The target is elongation factor 1-beta from Nitrososphaerota.

Target sequence: MARVVVVMEILPSDPSTNLNDLVERIRGKLPEGFELKGFETKPVAFGLSLVKAVFVIPEEEGAPQKLERIVNGFDEVEEVNVVAMTRL

Starting binder: SNYVLFLIVVPEEDGKAIVYLIDHQSGEVFKLIVKDGKVLSEEELPPEERKEEISKALDEPNAYLLFETFDESESLEDIAVKVAKKVYN

Modelled complex:
Amino acid sequence: MARVVVVMEILPSDPSTNLNDLVERIRGKLPEGFELKGFETKPVAFGLSLVKAVFVIPEEEGAPQKLERIVNGFDEVEEVNVVAMTRL
Amino acid sequence: SNYVLFLIVVPEEDGKAIVYLIDHQSGEVFKLIVKDGKVLSEEELPPEERKEEISKALDEPNAYLLFETFDESESLEDIAVKVAKKVYN
Repeated sequence: MARVVVVMEILPSDPSTNLNDLVERIRGKLPEGFELKGFETKPVAFGLSLVKAVFVIPEEEGAPQKLERIVNGFDEVEEVNVVAMTRL
Repeated sequence: SNYVLFLIVVPEEDGKAIVYLIDHQSGEVFKLIVKDGKVLSEEELPPEERKEEISKALDEPNAYLLFETFDESESLEDIAVKVAKKVYN
């Protein structure tokens, strides 16, 4: 089955945001066929980290845009940057 | 230069993990079996086997995916051991 792997850097709106909790809430909002399969936290400034998350989604028209819309829909998310997208 | 890798870690029984290292630029795929902080085996997957093997790994419910940059001086064995720890803490 053709799938697309999308890597996102997700910047929280508040440095005190619990990043593990944010990841699990994002995972719970994903539609069928979309999976959050891994993440790391990445320091970007003193006291501030972002989430680098790896998603697997179907190779369908609009799927990457749908993913971005879902993630950007969280109040705890300030900015989303897609850093890699590839078909595996 | 650095390695830029997609990594798939598939946990197995008894602390064993299968680690796929996928070079983002070249598409080369290495499969390592790790247990107890040691590499039990290492092979490069030939091009004709990559797609099916990766697809099966992605279908594993407990597979863990990472996208990371590693120093070129790090061995594939050390990278695999390091990332395998992420599924077993």

All structures and effects on binding below are a model's best guesses, not laboratory measurements.

## Variant 1: positions 65 and 70

Changing the binder's L to A at position 65 and F to Y at position 70 left predicted binding about the same. In strand 5, A65 kept leucine's backbone hydrogen bond to target K37 and its packing against K37 and V54. Neither residue at 70 made lasting target contact. The start remained the running best.

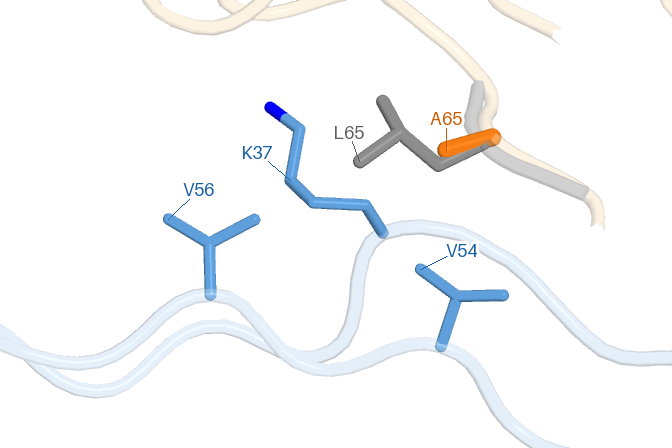
L65A near target K37, V54 and V56, with the old side chain gray, the new one orange and target residues blue. In every panel, a dashed line is a polar contact in that particular model; the discussion ignores those that don't recur across predictions.

## Variant 2: positions 64 and 66

Y to F at position 64, with L to D at position 66, was predicted to diminish binding sharply. Y64 had rested on target G38 and hydrogen-bonded to the F39 backbone; phenylalanine, lacking the hydroxyl, did neither. D66 paired with target K52 but put negative charge beside E40, where leucine had packed. Either edit could have been responsible.

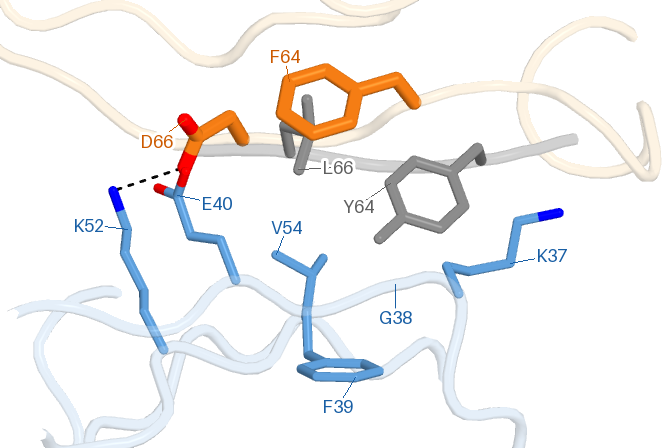
L66D and Y64F with target K37 through E40, K52 and V54.

## Variant 3: position 58

With L to Q at position 58, the binder badly underperformed in silico. This helix 1 leucine had packed against target L88, and the variant could not be placed reliably, suggesting that the spot needed a hydrophobic side chain.

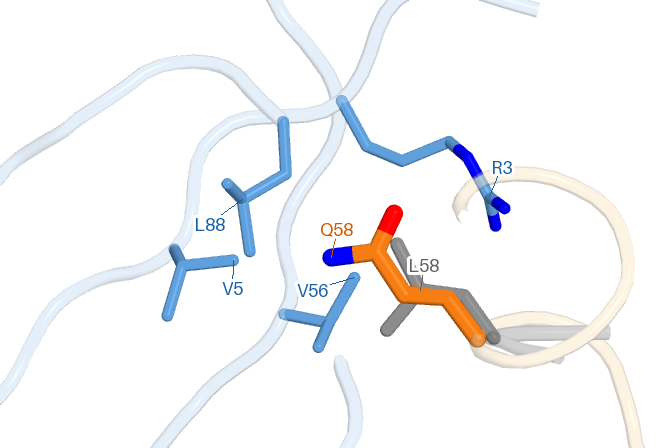
L58Q overlaid on the earlier pose, near target R3, V5, V56 and L88.

## Variant 4: position 60

E to M at position 60 made little difference to predicted binding. This loop residue hydrogen-bonded to target K37 through its backbone, which methionine did too.

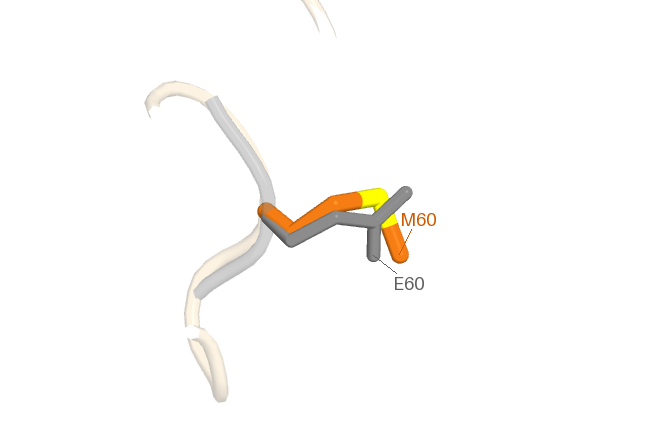
E60M, with no target residue close enough to draw.

## Variant 5: positions 63 and 68

A to Y at position 63 and E to W at position 68 were together predicted to weaken binding greatly. Loop residue A63 had only grazed target K37, while E68 had formed a salt bridge with K52. No trustworthy binding arrangement emerged, perhaps because one or both large rings did not fit.

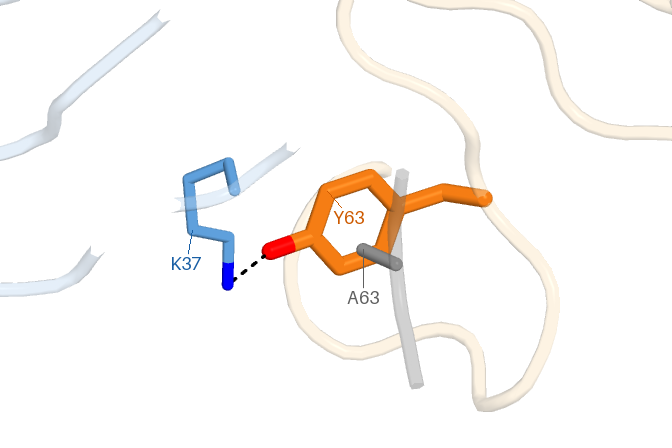
A63Y beside target K37.

## Variant 6: position 59

After D to N at position 59, the binder performed about equally in silico. Its salt bridge from helix 1 to target R3 became a hydrogen bond, so a neutral polar partner apparently sufficed.

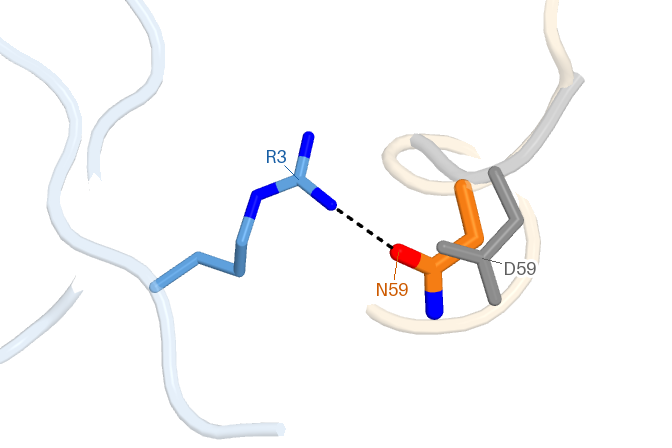
D59N beside target R3.

## Variant 7: positions 63 and 65

A variant carrying A to Y at position 63 and L to D at position 65 was predicted to bind far more weakly. Its placement was uncertain. Aspartate would suit leucine's hydrophobic contact with target V54 poorly, but Y63 was also present in variant 5, so the cause stayed ambiguous.

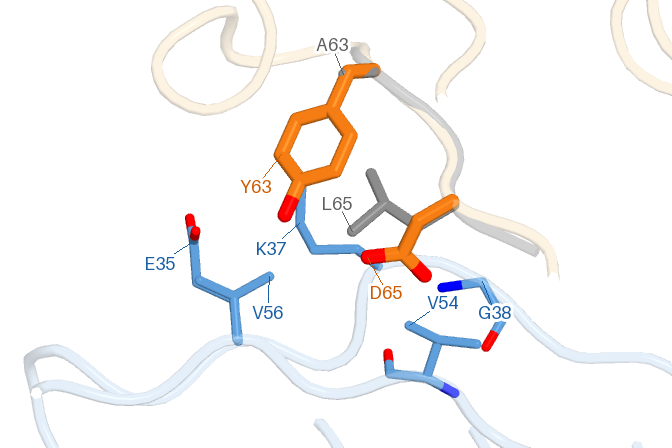
L65D and A63Y overlaid on the earlier pose, near target E35, K37, G38, V54 and V56.

## Variant 8: position 60

E to Q at position 60 left predicted binding essentially unchanged. The backbone bond to target K37 survived again. As in variant 4, binder E68 lost its salt bridge to target K52 at no evident cost.

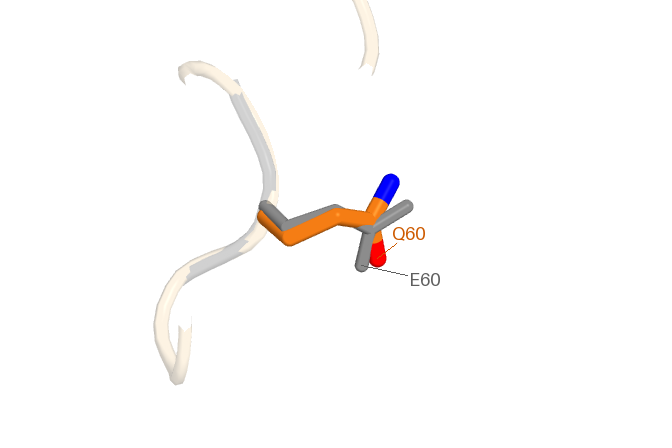
E60Q, with no target residue near enough to show.

## Variant 9: positions 22 and 66

Combining I to H at position 22 with L to Y at position 66 was predicted to diminish binding. H22, in strand 2, still packed on target L88, and Y66 on E40. However, binder Y64 lost its hold on target G38 and F39, a plausible cost that could not be assigned to either edit.

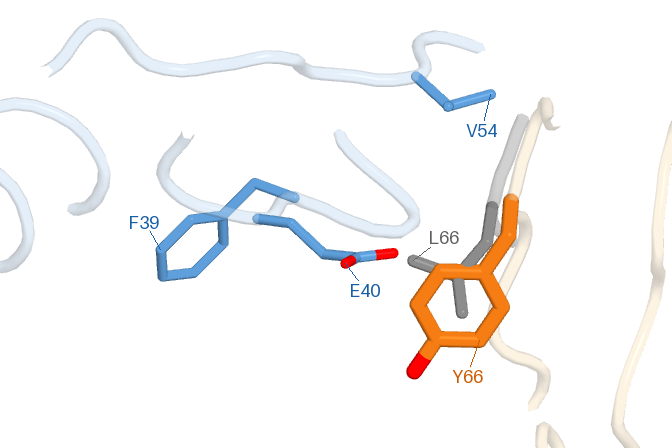
L66Y near target F39, E40 and V54.

## Variant 10: position 66

L to K at position 66 underperformed in silico. Lysine replaced packing on target E40 with a salt bridge, but binder K86, in helix 2, lost its own bridge to E40, and binder E68 lost its bridge to K52. The new charge may simply have competed for an occupied partner.

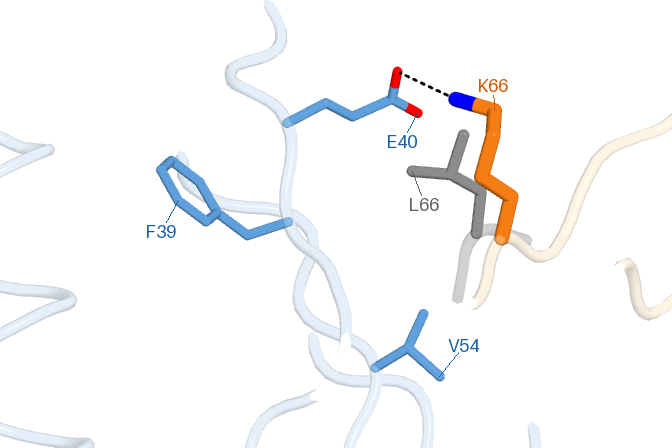
L66K near target F39, E40 and V54.

## Variant 11: position 68

E to S at position 68 was predicted to strengthen binding. Glutamate had paired with target K52 while sitting close to the like-charged E40. Serine hydrogen-bonded to E40 instead, and binder L66 gained packing on target F39. Relieving the repulsion probably outweighed losing the salt bridge. This variant became the running best.

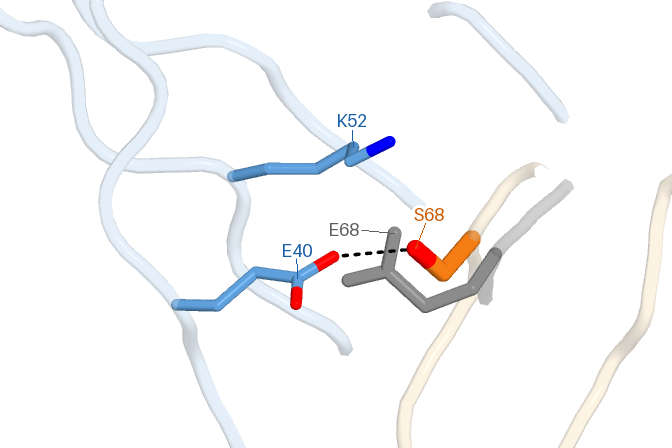
E68S with target E40 and K52.

## Variant 12: position 65

The binder with L to K at position 65 was predicted to bind much more weakly than the new running best. It had no dependable placement. A positive charge probably fitted badly where leucine had lain against target V54 and the positively charged K37.

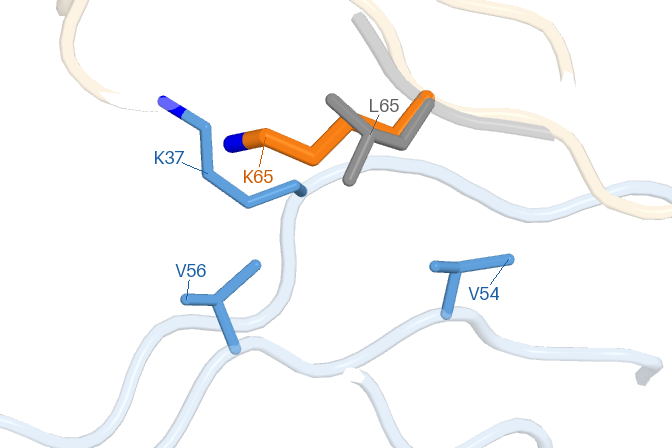
L65K overlaid on the earlier pose, near target K37, V54 and V56.

## Variant 13: positions 11 and 55

P to Y at position 11, alongside S to N at position 55, outperformed the running best in silico. Position 11, in strand 1, stayed clear of the target. In helix 1, serine had made no lasting contact, whereas N55 hydrogen-bonded to target R3 through both backbone and side chain.

Binder F6 also left target V5, V7 and T86, while binder L7 settled on V5 and binder K51 on L88. N55 looked the likelier contributor, though it was never tried alone. Both edits were carried forward.

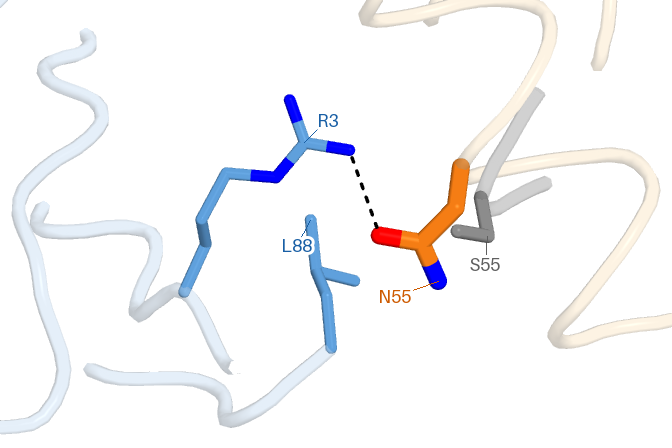
S55N near target R3 and L88.

## Variant 14: position 65

L to A at position 65, this time alone, was predicted to boost binding. Alanine kept the contacts with target K37 and V54, while binder L58 gave up packing on R3 and gained a backbone bond to K37 and packing on V56. The smaller side chain may have let helix 1 settle closer.

L58 had made the same gains in variant 1 without benefit, so the accompanying edits evidently mattered. A65 joined the running best.

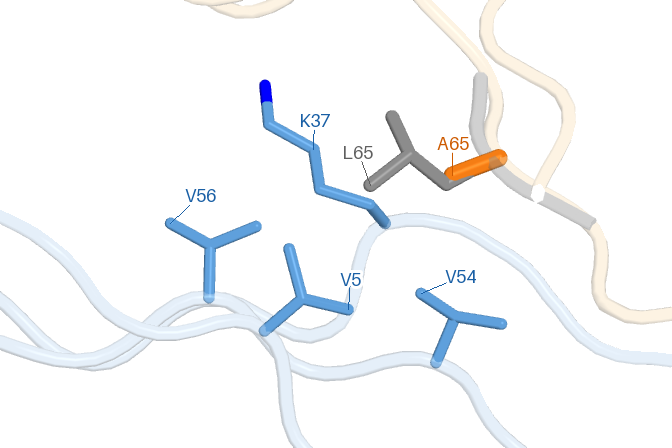
L65A near target V5, K37, V54 and V56.

## Variant 15: position 59

D to V at position 59 was predicted to weaken binding. The salt bridge to target R3 gave way to a glancing contact. Unlike asparagine in variant 6, valine had no polar group to offer the arginine.

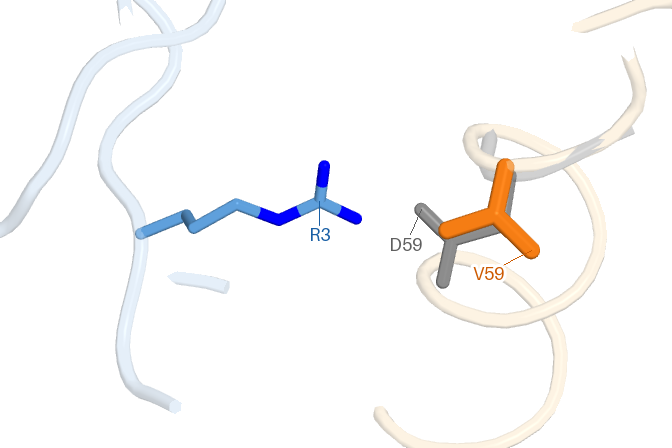
D59V beside target R3.

## Variant 16: position 67

With F to E at position 67, the binder underperformed in silico. Phenylalanine, in strand 5, had packed on target V7, K52 and A84 and made a backbone bond to K52. Glutamate still touched V7 and formed a salt bridge with K52, which apparently could not replace the other contacts.

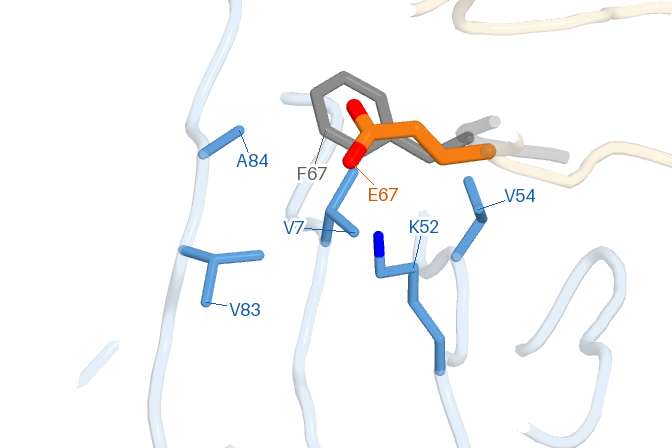
F67E among target V7, K52, V54, V83 and A84.

## Variant 17: positions 7 and 65

L to F at position 7 and A to L at position 65 were together predicted to diminish binding substantially. Both kept their own contacts, F7 with target V5 and L65 with K37 and V54. Yet binder N55 lost its backbone bond to target R3, and binder L58 lost its contacts with K37 and V56. Added bulk at either position may have pushed helix 1 away.

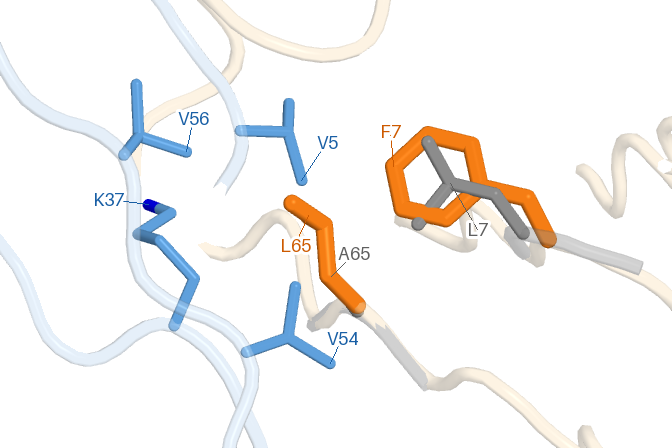
A65L and L7F near target V5, K37, V54 and V56.

## The design and its target

Variant 14 was the best overall, carrying P to Y at position 11, S to N at 55, L to A at 65 and E to S at 68. It far outperformed the start in silico, with a confidently modelled interface.

Final binder: SNYVLFLIVVYEEDGKAIVYLIDHQSGEVFKLIVKDGKVLSEEELPPEERKEEINKALDEPNAYALFSTFDESESLEDIAVKVAKKVYN

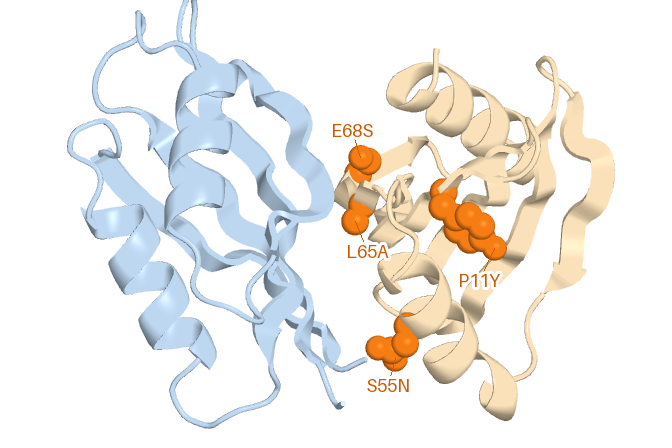
The final complex, with the target pale blue, the binder pale orange and side chains that differ from the start as orange spheres.

The predictions favor a binder strand lying along target K37 to E40, with tyrosine at 64 reaching the F39 backbone, a small uncharged residue at 65, leucine at 66 and a small hydrogen-bond donor at 68 for E40, which also pairs with binder K86. They favor hydrophobic side chains at 67 for target V7 and A84, at 58 for V56 and L88, and at 7 for V5, plus polar partners for target R3 at 55 and 59. Position 60 appears tolerant.

They disfavor charge at 65, 66 or 67, even where it creates a salt bridge, along with acid beside target E40, a polar residue at 58 and a nonpolar one at 59. Larger rings at 7, 63 and 68 are suspect too, though they were only tried alongside other edits.